The target is the bacterial transcriptional repressor NrdR.

Target sequence: MVVTTRCGVMKCPFCANDETSVLESRVSEDGQSLRRRRECDKCQKRFTTFERVEGPTIFVIKRDGSRQPFDRRKIISGTVKSFDKRPVSVEAITQLADDVEREVRRKEVSEITSRAIGKMVLKRLKAIDKVTWLRFASVYFELNDINEFEKLIDKLSS

Starting minibinder: DEIAKKILELVDKILVEIFRIIMEGTSDILTEALEELEQEEGLSEEEKKAMKEAYEAKWINNLKGYVEYFKGMEKDIQEEIEEEEEEEEEEQ

Structure prediction before any mutation:
């Protein structure tokens, strides 16, 4: 039997009270995270928490050679310009980041290039939004001439 | 000539950047059209979906037209450079 011990208590982010009640729990579609809606027993304010498996640290090697810890939020921020003014749901963007993180962790590596992550993002964007895909691809491939842009456009027609 | 080669490479990159701006601007127009379509009464969800796909296909076809225009511009610039090189050789 594995004995689990609690080393801390989730505090209300508004008043720091230690006692909160779970109103709702929902496992994500991929089964990798647990979302809970909580209410503080003292101030009655509500907030949302997420539980995820903590994985080993992975470093992302940027195009300039610098290294940064992997952070799924950077996938979201790195695509935000491509989603500008597009009618794409937060859930779809969140799912994209989750799917990419899962693929990265499945490789079981300590380092991965930002280019490899960008390829994983690009692979999934086409089904989400064609405009976003084209915007992202046009930057990702570092195009040198209009013929290369035409090839991207042709991929959308197929 | 190495200078002419670098000029053409710069022209090519500039044309790509201008095209990207056109792509983004026309996509904003598409987005507005799709928002108006979503508010349209009297259309079923299936009809709206089909029209959205048609609007996107038209946008893609318009981009192809811009590509052909930019290819023509690139060709004209290259021919002008080649004509200048031929004139310089004849003057020597």
């Amino acid at each position: 039997m594995v004995v689990t011990t609690r080393c801390g208590v989730m505090k209300c982010p508004f008043c720091a009270n230690d006692e909160t009640s779970v109103l709702e729990s929902r496992v994500s579609e991929d089964g990798q995270s647990l979302r809970r809606r909580r209410e503080c027993d003292k101030c009655q304010k509500r907030f949302t928490t997420f539980e995820r498996v903590e994985g080993p640290t992975i470093f992302v090697i940027k195009r300039d050679g610098s290294r940064q810890p992997f952070d799924r939020r950077k996938i979201i921020s790195g695509t935000v310009k491509s989603f500008d003014k597009r009618p794409v749901s937060v859930e779809a963007i969140t799912q994209l980041a989750d799917d990419v993180e899962r693929e990265v962790r499945r490789k079981e590596v300590s380092e991965i290039t930002s280019r490899a992550i960008g390829k994983m993002v690009l692979k999934r964007l086409k089904a989400i939004d064609k405009v976003t895909w084209l915007r992202f691809a046009s930057v990702y491939f570092e195009l040198n001439d209009i013929n290369e842009f035409e090839k991207l456009i042709d991929k959308l027609s197929s | 000539d190495e200078i002419a080669k670098k000029i053409l490479e710069l022209v090519d990159k500039i044309l790509v950047e201008i095209f990207r701006i056109i792509m983004e601007g026309t996509s904003d127009i598409l987005t507005e059209a799709l928002e108006e379509l979503e508010q349209e009464e009297g259309l079923s969800e299936e009809e709206k979906k089909a029209m959205k796909e048609a609007y996107e296909a038209k946008w893609i076809n318009n981009l192809k037209g811009y590509v052909e225009y930019f290819k023509g511009m690139e060709k004209d610039i290259q021919e002008e450079i080649e004509e200048e090189e031929e004139e310089e050789e004849e003057e020597q």

All structures and changes in binding described here are computed predictions, not measurements.

Checked R20->K with V67->H in silico; the variant looks like a downgrade from the starting design, which serves as the template. In the binder's first helix, R20 packs against target S138 and hydrogen-bonds to it, including its backbone. Lysine gives this up and rests on target F149. In the second helix, H67 keeps valine's neighbours, target I146 and E150, and adds backbone hydrogen bonds and packing on F149 and I153. Losing arginine's branched hydrogen-bonding tip may outweigh those gains.

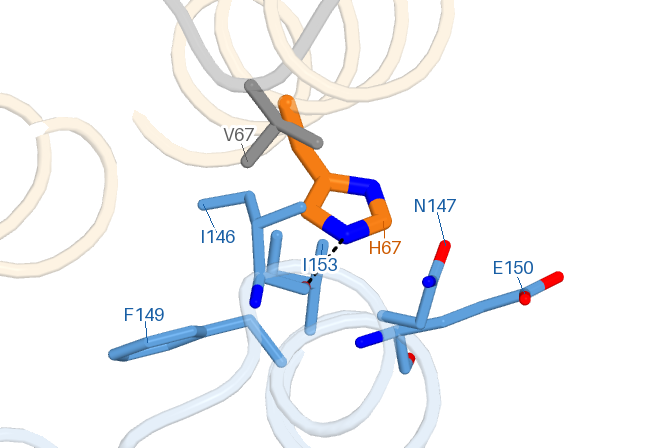
Binder V67->H beside target I146, F149, E150 and I153, with the old side chain gray, the new one orange and target residues blue. The close-ups each come from a single predicted structure, whose polar contacts are dashed; a bond that most other predictions lack is treated as absent in the text.

The binder is altered by F19->Y and K71->M. Its predicted grip is greatly loosened, and no reliable bound structure emerges. In the template, first-helix F19 lies against hydrophobic target residues I146, F149 and I153, while second-helix K71 forms a salt bridge with target E150. A hydroxyl may suit that oily patch poorly, and methionine has no charge to pair. Either could be responsible.

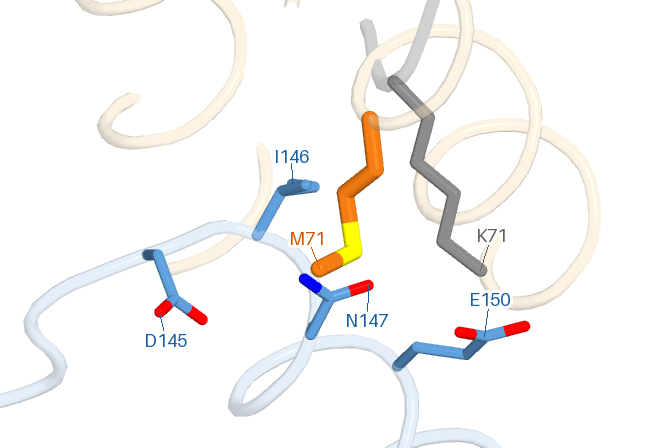
K71->M overlaid on the template's pose, near target D145, I146, N147 and E150.

The next variant carries V16->M and R20->K; predicted affinity is flagged down. In the first helix, methionine covers target D145 and F149 just as valine does. K20 finds no lasting partner, so the hydrogen bonds to target S138 disappear again. Their loss in both lysine variants suggests that this site prefers arginine.

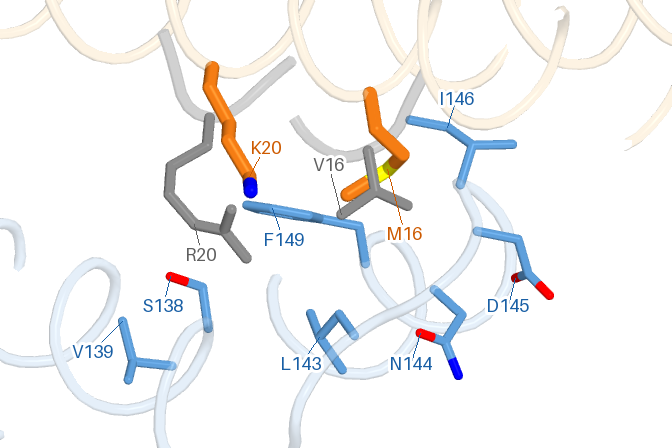
V16->M and R20->K near target S138, V139, D145 and F149.

Checked L34->E with E40->R in silico; this looks like an upgrade. L34, in the first helix, has no persistent target contact, but glutamate there forms a salt bridge with R86 in a target loop. Binder loop position 40 stays off the interface. Elsewhere, binder E24 takes over from D28 in pairing with target R135. The added charge pair is a plausible source of the gain, though neither replacement is tested alone. Both enter the template.

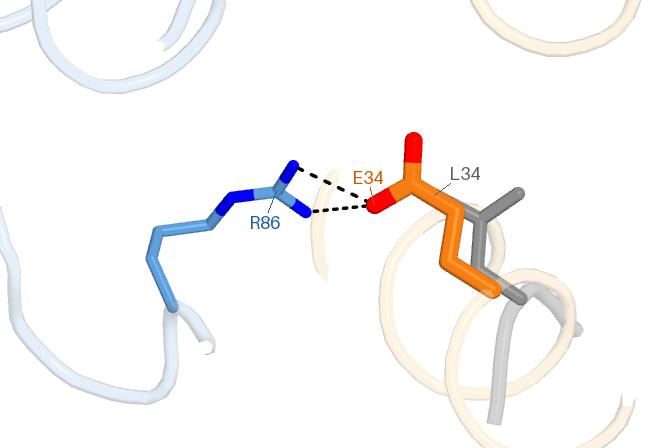
L34->E beside target R86.

The binder is altered by V16->I and K71->Q. Its modelled hold is much weaker, with no dependable placement on the target. Template V16 fits against target N144, D145 and F149, where isoleucine adds bulk. Glutamine cannot reproduce the salt bridge from K71 to target E150. Charge loss at 71 is a suspect again, but crowding at 16 remains possible.

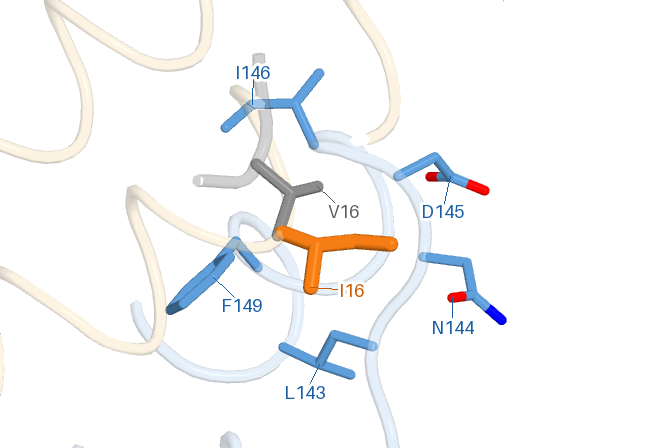
V16->I overlaid on the template's pose, near target N144, D145 and F149.

For E34->R with K71->A, predicted affinity is flagged sharply down. R34 abandons the salt bridge with target R86 and only grazes target P87. A71 loses both packing and charge pairing with target E150, merely brushing I146 and N147. Removing salt bridges on both helices together probably explains the drop.

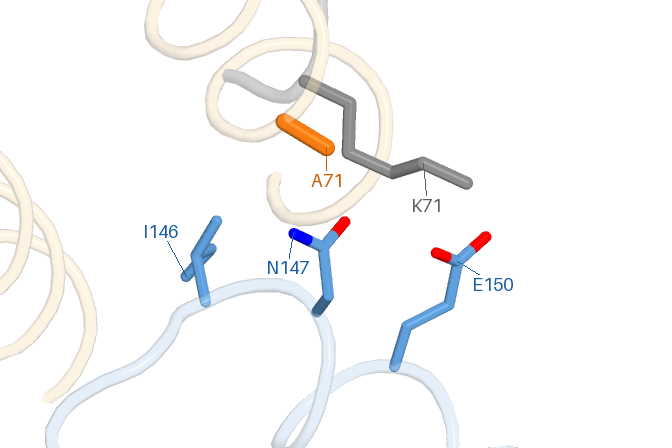
K71->A near target I146, N147 and E150.

Checked D12->Y with E34->K in silico; it looks like a wash, and the template stays. First-helix Y12 packs on target D145 as aspartate does, without bringing a negative charge. K34 loses target R86, while binder D28 regains target R135 and binder V16 and L63 add packing. These gains may compensate, but the bridge from 34 appears dispensable here.

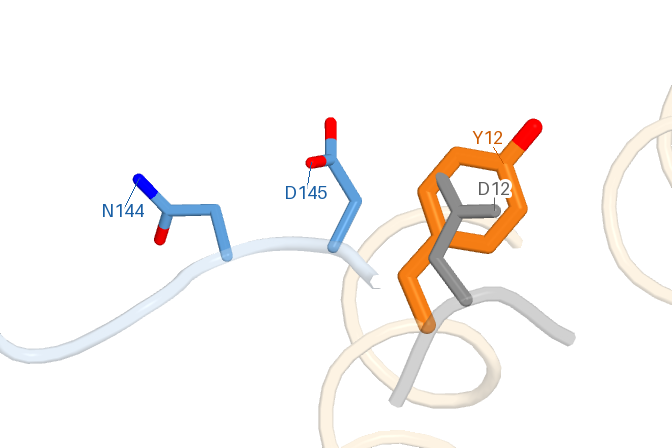
D12->Y beside target N144 and D145.

The binder is altered by E24->D and L30->M, both in the first helix. Its predicted grip is essentially unchanged. The shorter acid keeps the salt bridge to target R135, though it no longer packs against it. Methionine, like leucine, only skims target R86 and V131. Preserved charge and a peripheral position fit the neutral result.

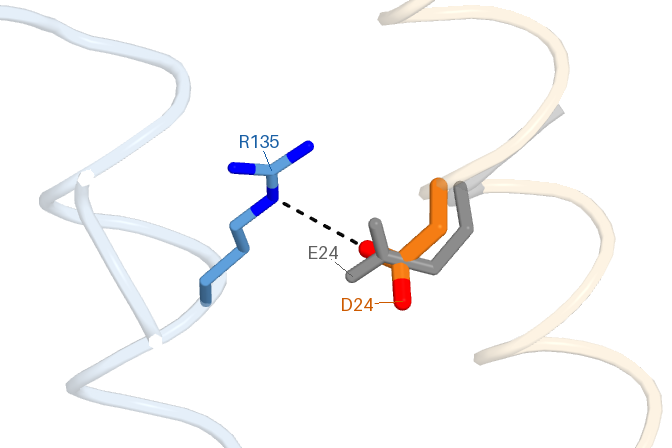
E24->D beside target R135.

With M23->I and G72->K, predicted affinity is flagged flat. First-helix I23 retains methionine's hydrophobic contacts with target L134 and F149 but loses target R135, and binder R20 sheds a hydrogen bond to target S138. Second-helix position 72 has no steady partner either way. Covering the hydrophobic patch seems to matter more than the exact shape at 23.

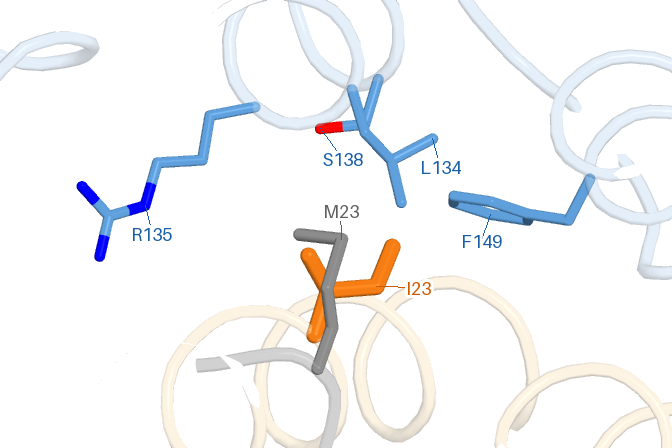
M23->I among target L134, R135, S138 and F149.

Checked E34->Q with L63->M in silico; this looks like a downgrade. Glutamine turns the salt bridge with target R86 into a hydrogen bond, and binder E24 loses its bridge to target R135. Second-helix L63 lightly touches target L134 and I153, whereas methionine grazes only I153. Weaker charge pairing may contribute, but the variant with K34 holds level, so the charge at 34 is an incomplete explanation.

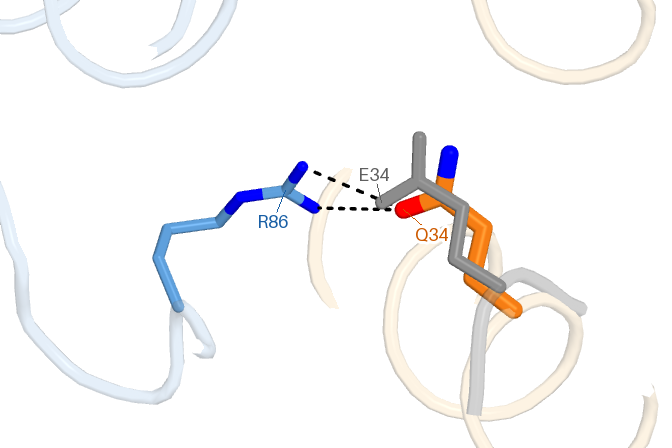
E34->Q beside target R86.

The binder is altered by L30->Y and K64->R. Its computed grip stays about the same. Tyrosine packs on target V131, which leucine only skims. Second-helix R64 keeps lysine's hydrogen bond to target S157 and trades packing on target I153 for a salt bridge with D154. Binder S27 also loses its hydrogen bond to target R135. Gains and losses may cancel, and neither replacement is kept.

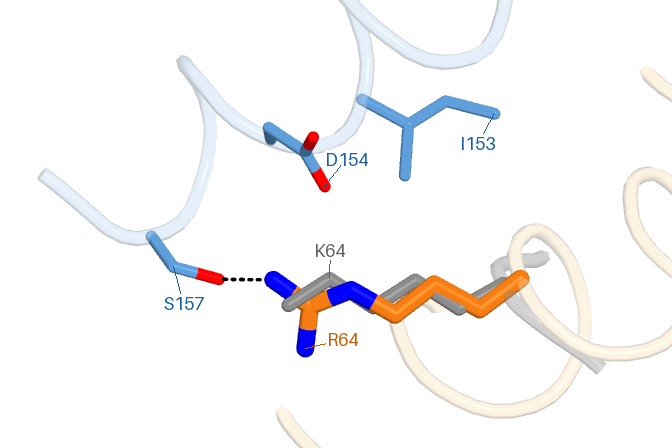
K64->R near target I153, D154 and S157.

For L37->V with K64->R, predicted affinity is flagged up. This time R64 bridges to target D154 while retaining both I153 and S157. First-helix position 37 has no lasting target contact before or after, yet binder K13, V16 and R20 gain contacts with target N144, L143 and V139, respectively. Since R64 brings no net gain alongside Y30, its benefit may depend on context, or valine may help indirectly. This variant becomes the template.

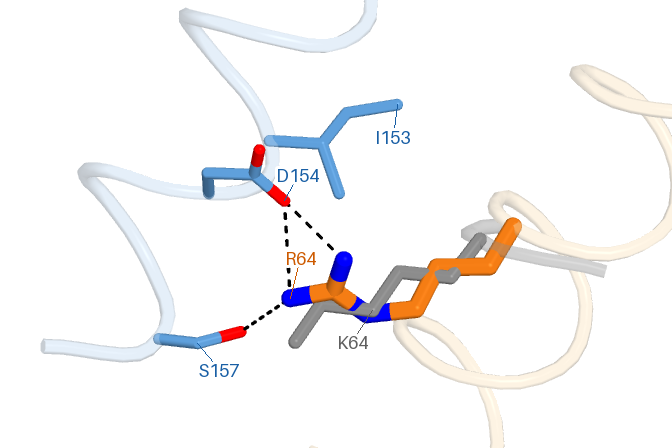
K64->R, in the variant with L37->V, near target I153, D154 and S157.

Checked A57->Q with V67->L in silico; it looks like an even trade. Both sit in the second helix, where 57 remains away from the target. Leucine at 67 keeps target E150 and exchanges I146 for I153. Swapping one hydrophobic neighbour for another plausibly leaves the balance intact.

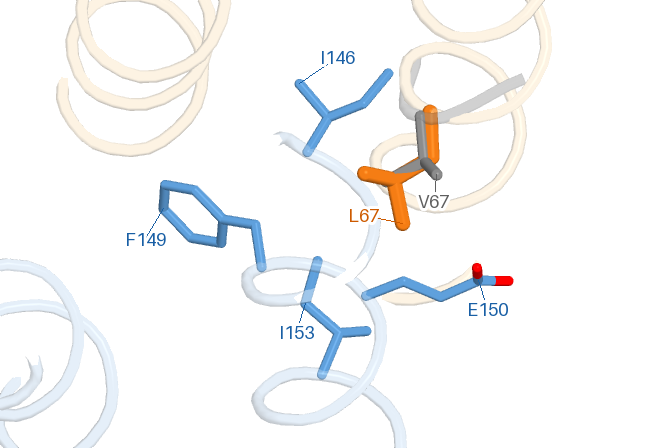
V67->L among target I146, F149, E150 and I153.

The binder is altered by D28->Q and K71->T. Its predicted hold loosens greatly. First-helix D28 forms salt bridges with target K85 and R135, whereas glutamine only brushes K85. T71 hydrogen-bonds to target N147 instead of pairing with E150, and binder F19 slips off target I153. Neutral polar groups appear to be poor substitutes for these charges. Every variant lacking K71 falls steeply, although each carries a second replacement.

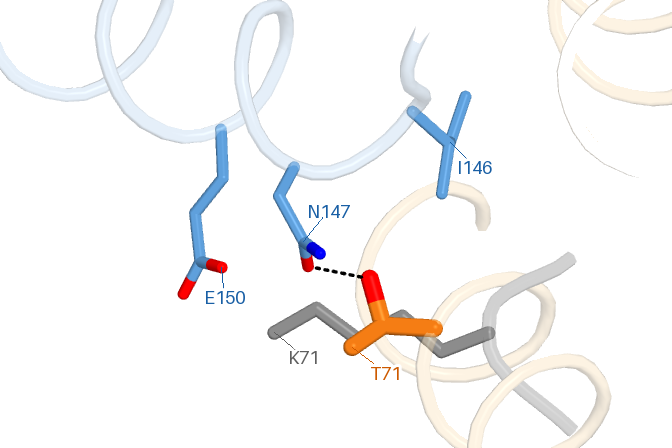
K71->T near target I146, N147 and E150.

With T31->I and E74->L, predicted affinity is flagged far down. First-helix T31 hydrogen-bonds to target R86, while isoleucine can only pack against K85 and R86. Binder S27 also loses its hydrogen bond to target R135. Second-helix position 74 stays marginal, near target I146. The basic target loop may prefer a polar partner, but the contacts do not fully explain so large a drop.

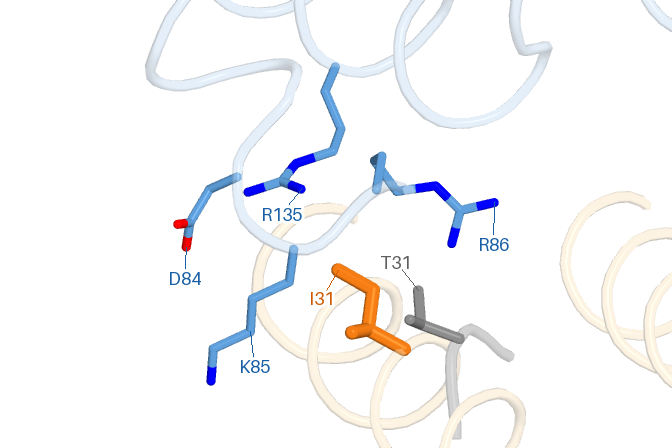
T31->I near target D84, K85, R86 and R135.

Checked L15->F with R20->Y in silico; this looks like a step down. First-helix L15 just reaches target I146, and phenylalanine makes no sustained contact. Y20 only grazes target S138, forfeiting arginine's hydrogen bonds there and its packing on V139 and F149. As with lysine, the loss suggests that arginine's reach and hydrogen bonding are hard to replace. The template stays.

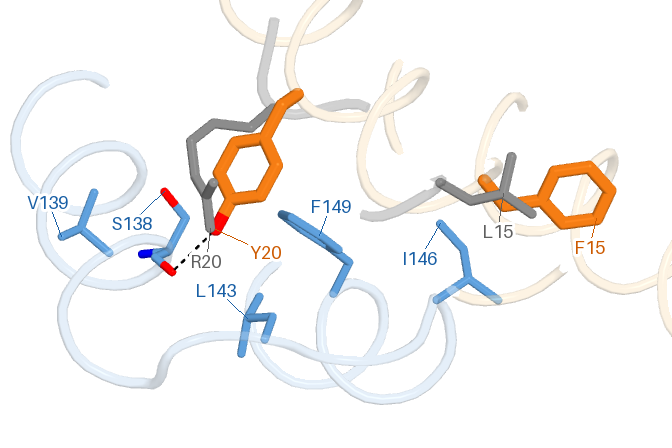
R20->Y and L15->F near target S138, V139, I146 and F149.

The best design overall carries L34->E, L37->V, E40->R and K64->R. It is predicted to bind better than the start, with a confidently modelled interface.

Final sequence: DEIAKKILELVDKILVEIFRIIMEGTSDILTEAEEEVEQREGLSEEEKKAMKEAYEAKWINNLRGYVEYFKGMEKDIQEEIEEEEEEEEEEQ

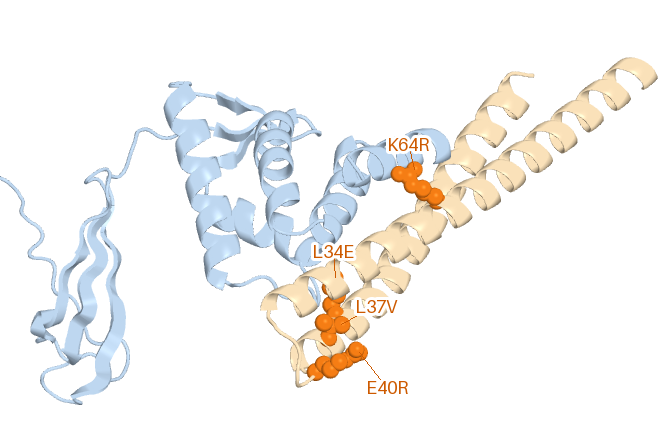
The final complex, with the target pale blue, the binder pale orange and side chains that differ from the start shown as orange spheres.

The predictions favor a hydrophobic centre bordered by matched charges and hydrogen bonds. Binder V16, F19, M23, W59, V67 and F70 cover the target surface formed by V131, L134, I146, F149 and I153. Isoleucine at 23 and leucine at 67 are tolerated.

Around that centre, the clearest preferences are lysine at binder position 71, facing target E150, and arginine at 20, hydrogen-bonding to target S138. The basic target residues K85, R86 and R135 appear to suit acids and hydroxyls, supplied by binder S27, D28, T31 and, less decisively, E34. Binder R64 fits target I153, D154 and S157, though it does not improve every variant.

The models argue against neutralizing 71 or placing lysine or tyrosine at 20. Glutamine at 28, isoleucine at 16 or 31, tyrosine at 19 and leucine at 74 also warrant caution. Because replacements are always tested in pairs, these preferences remain inferences, firmest where several variants agree.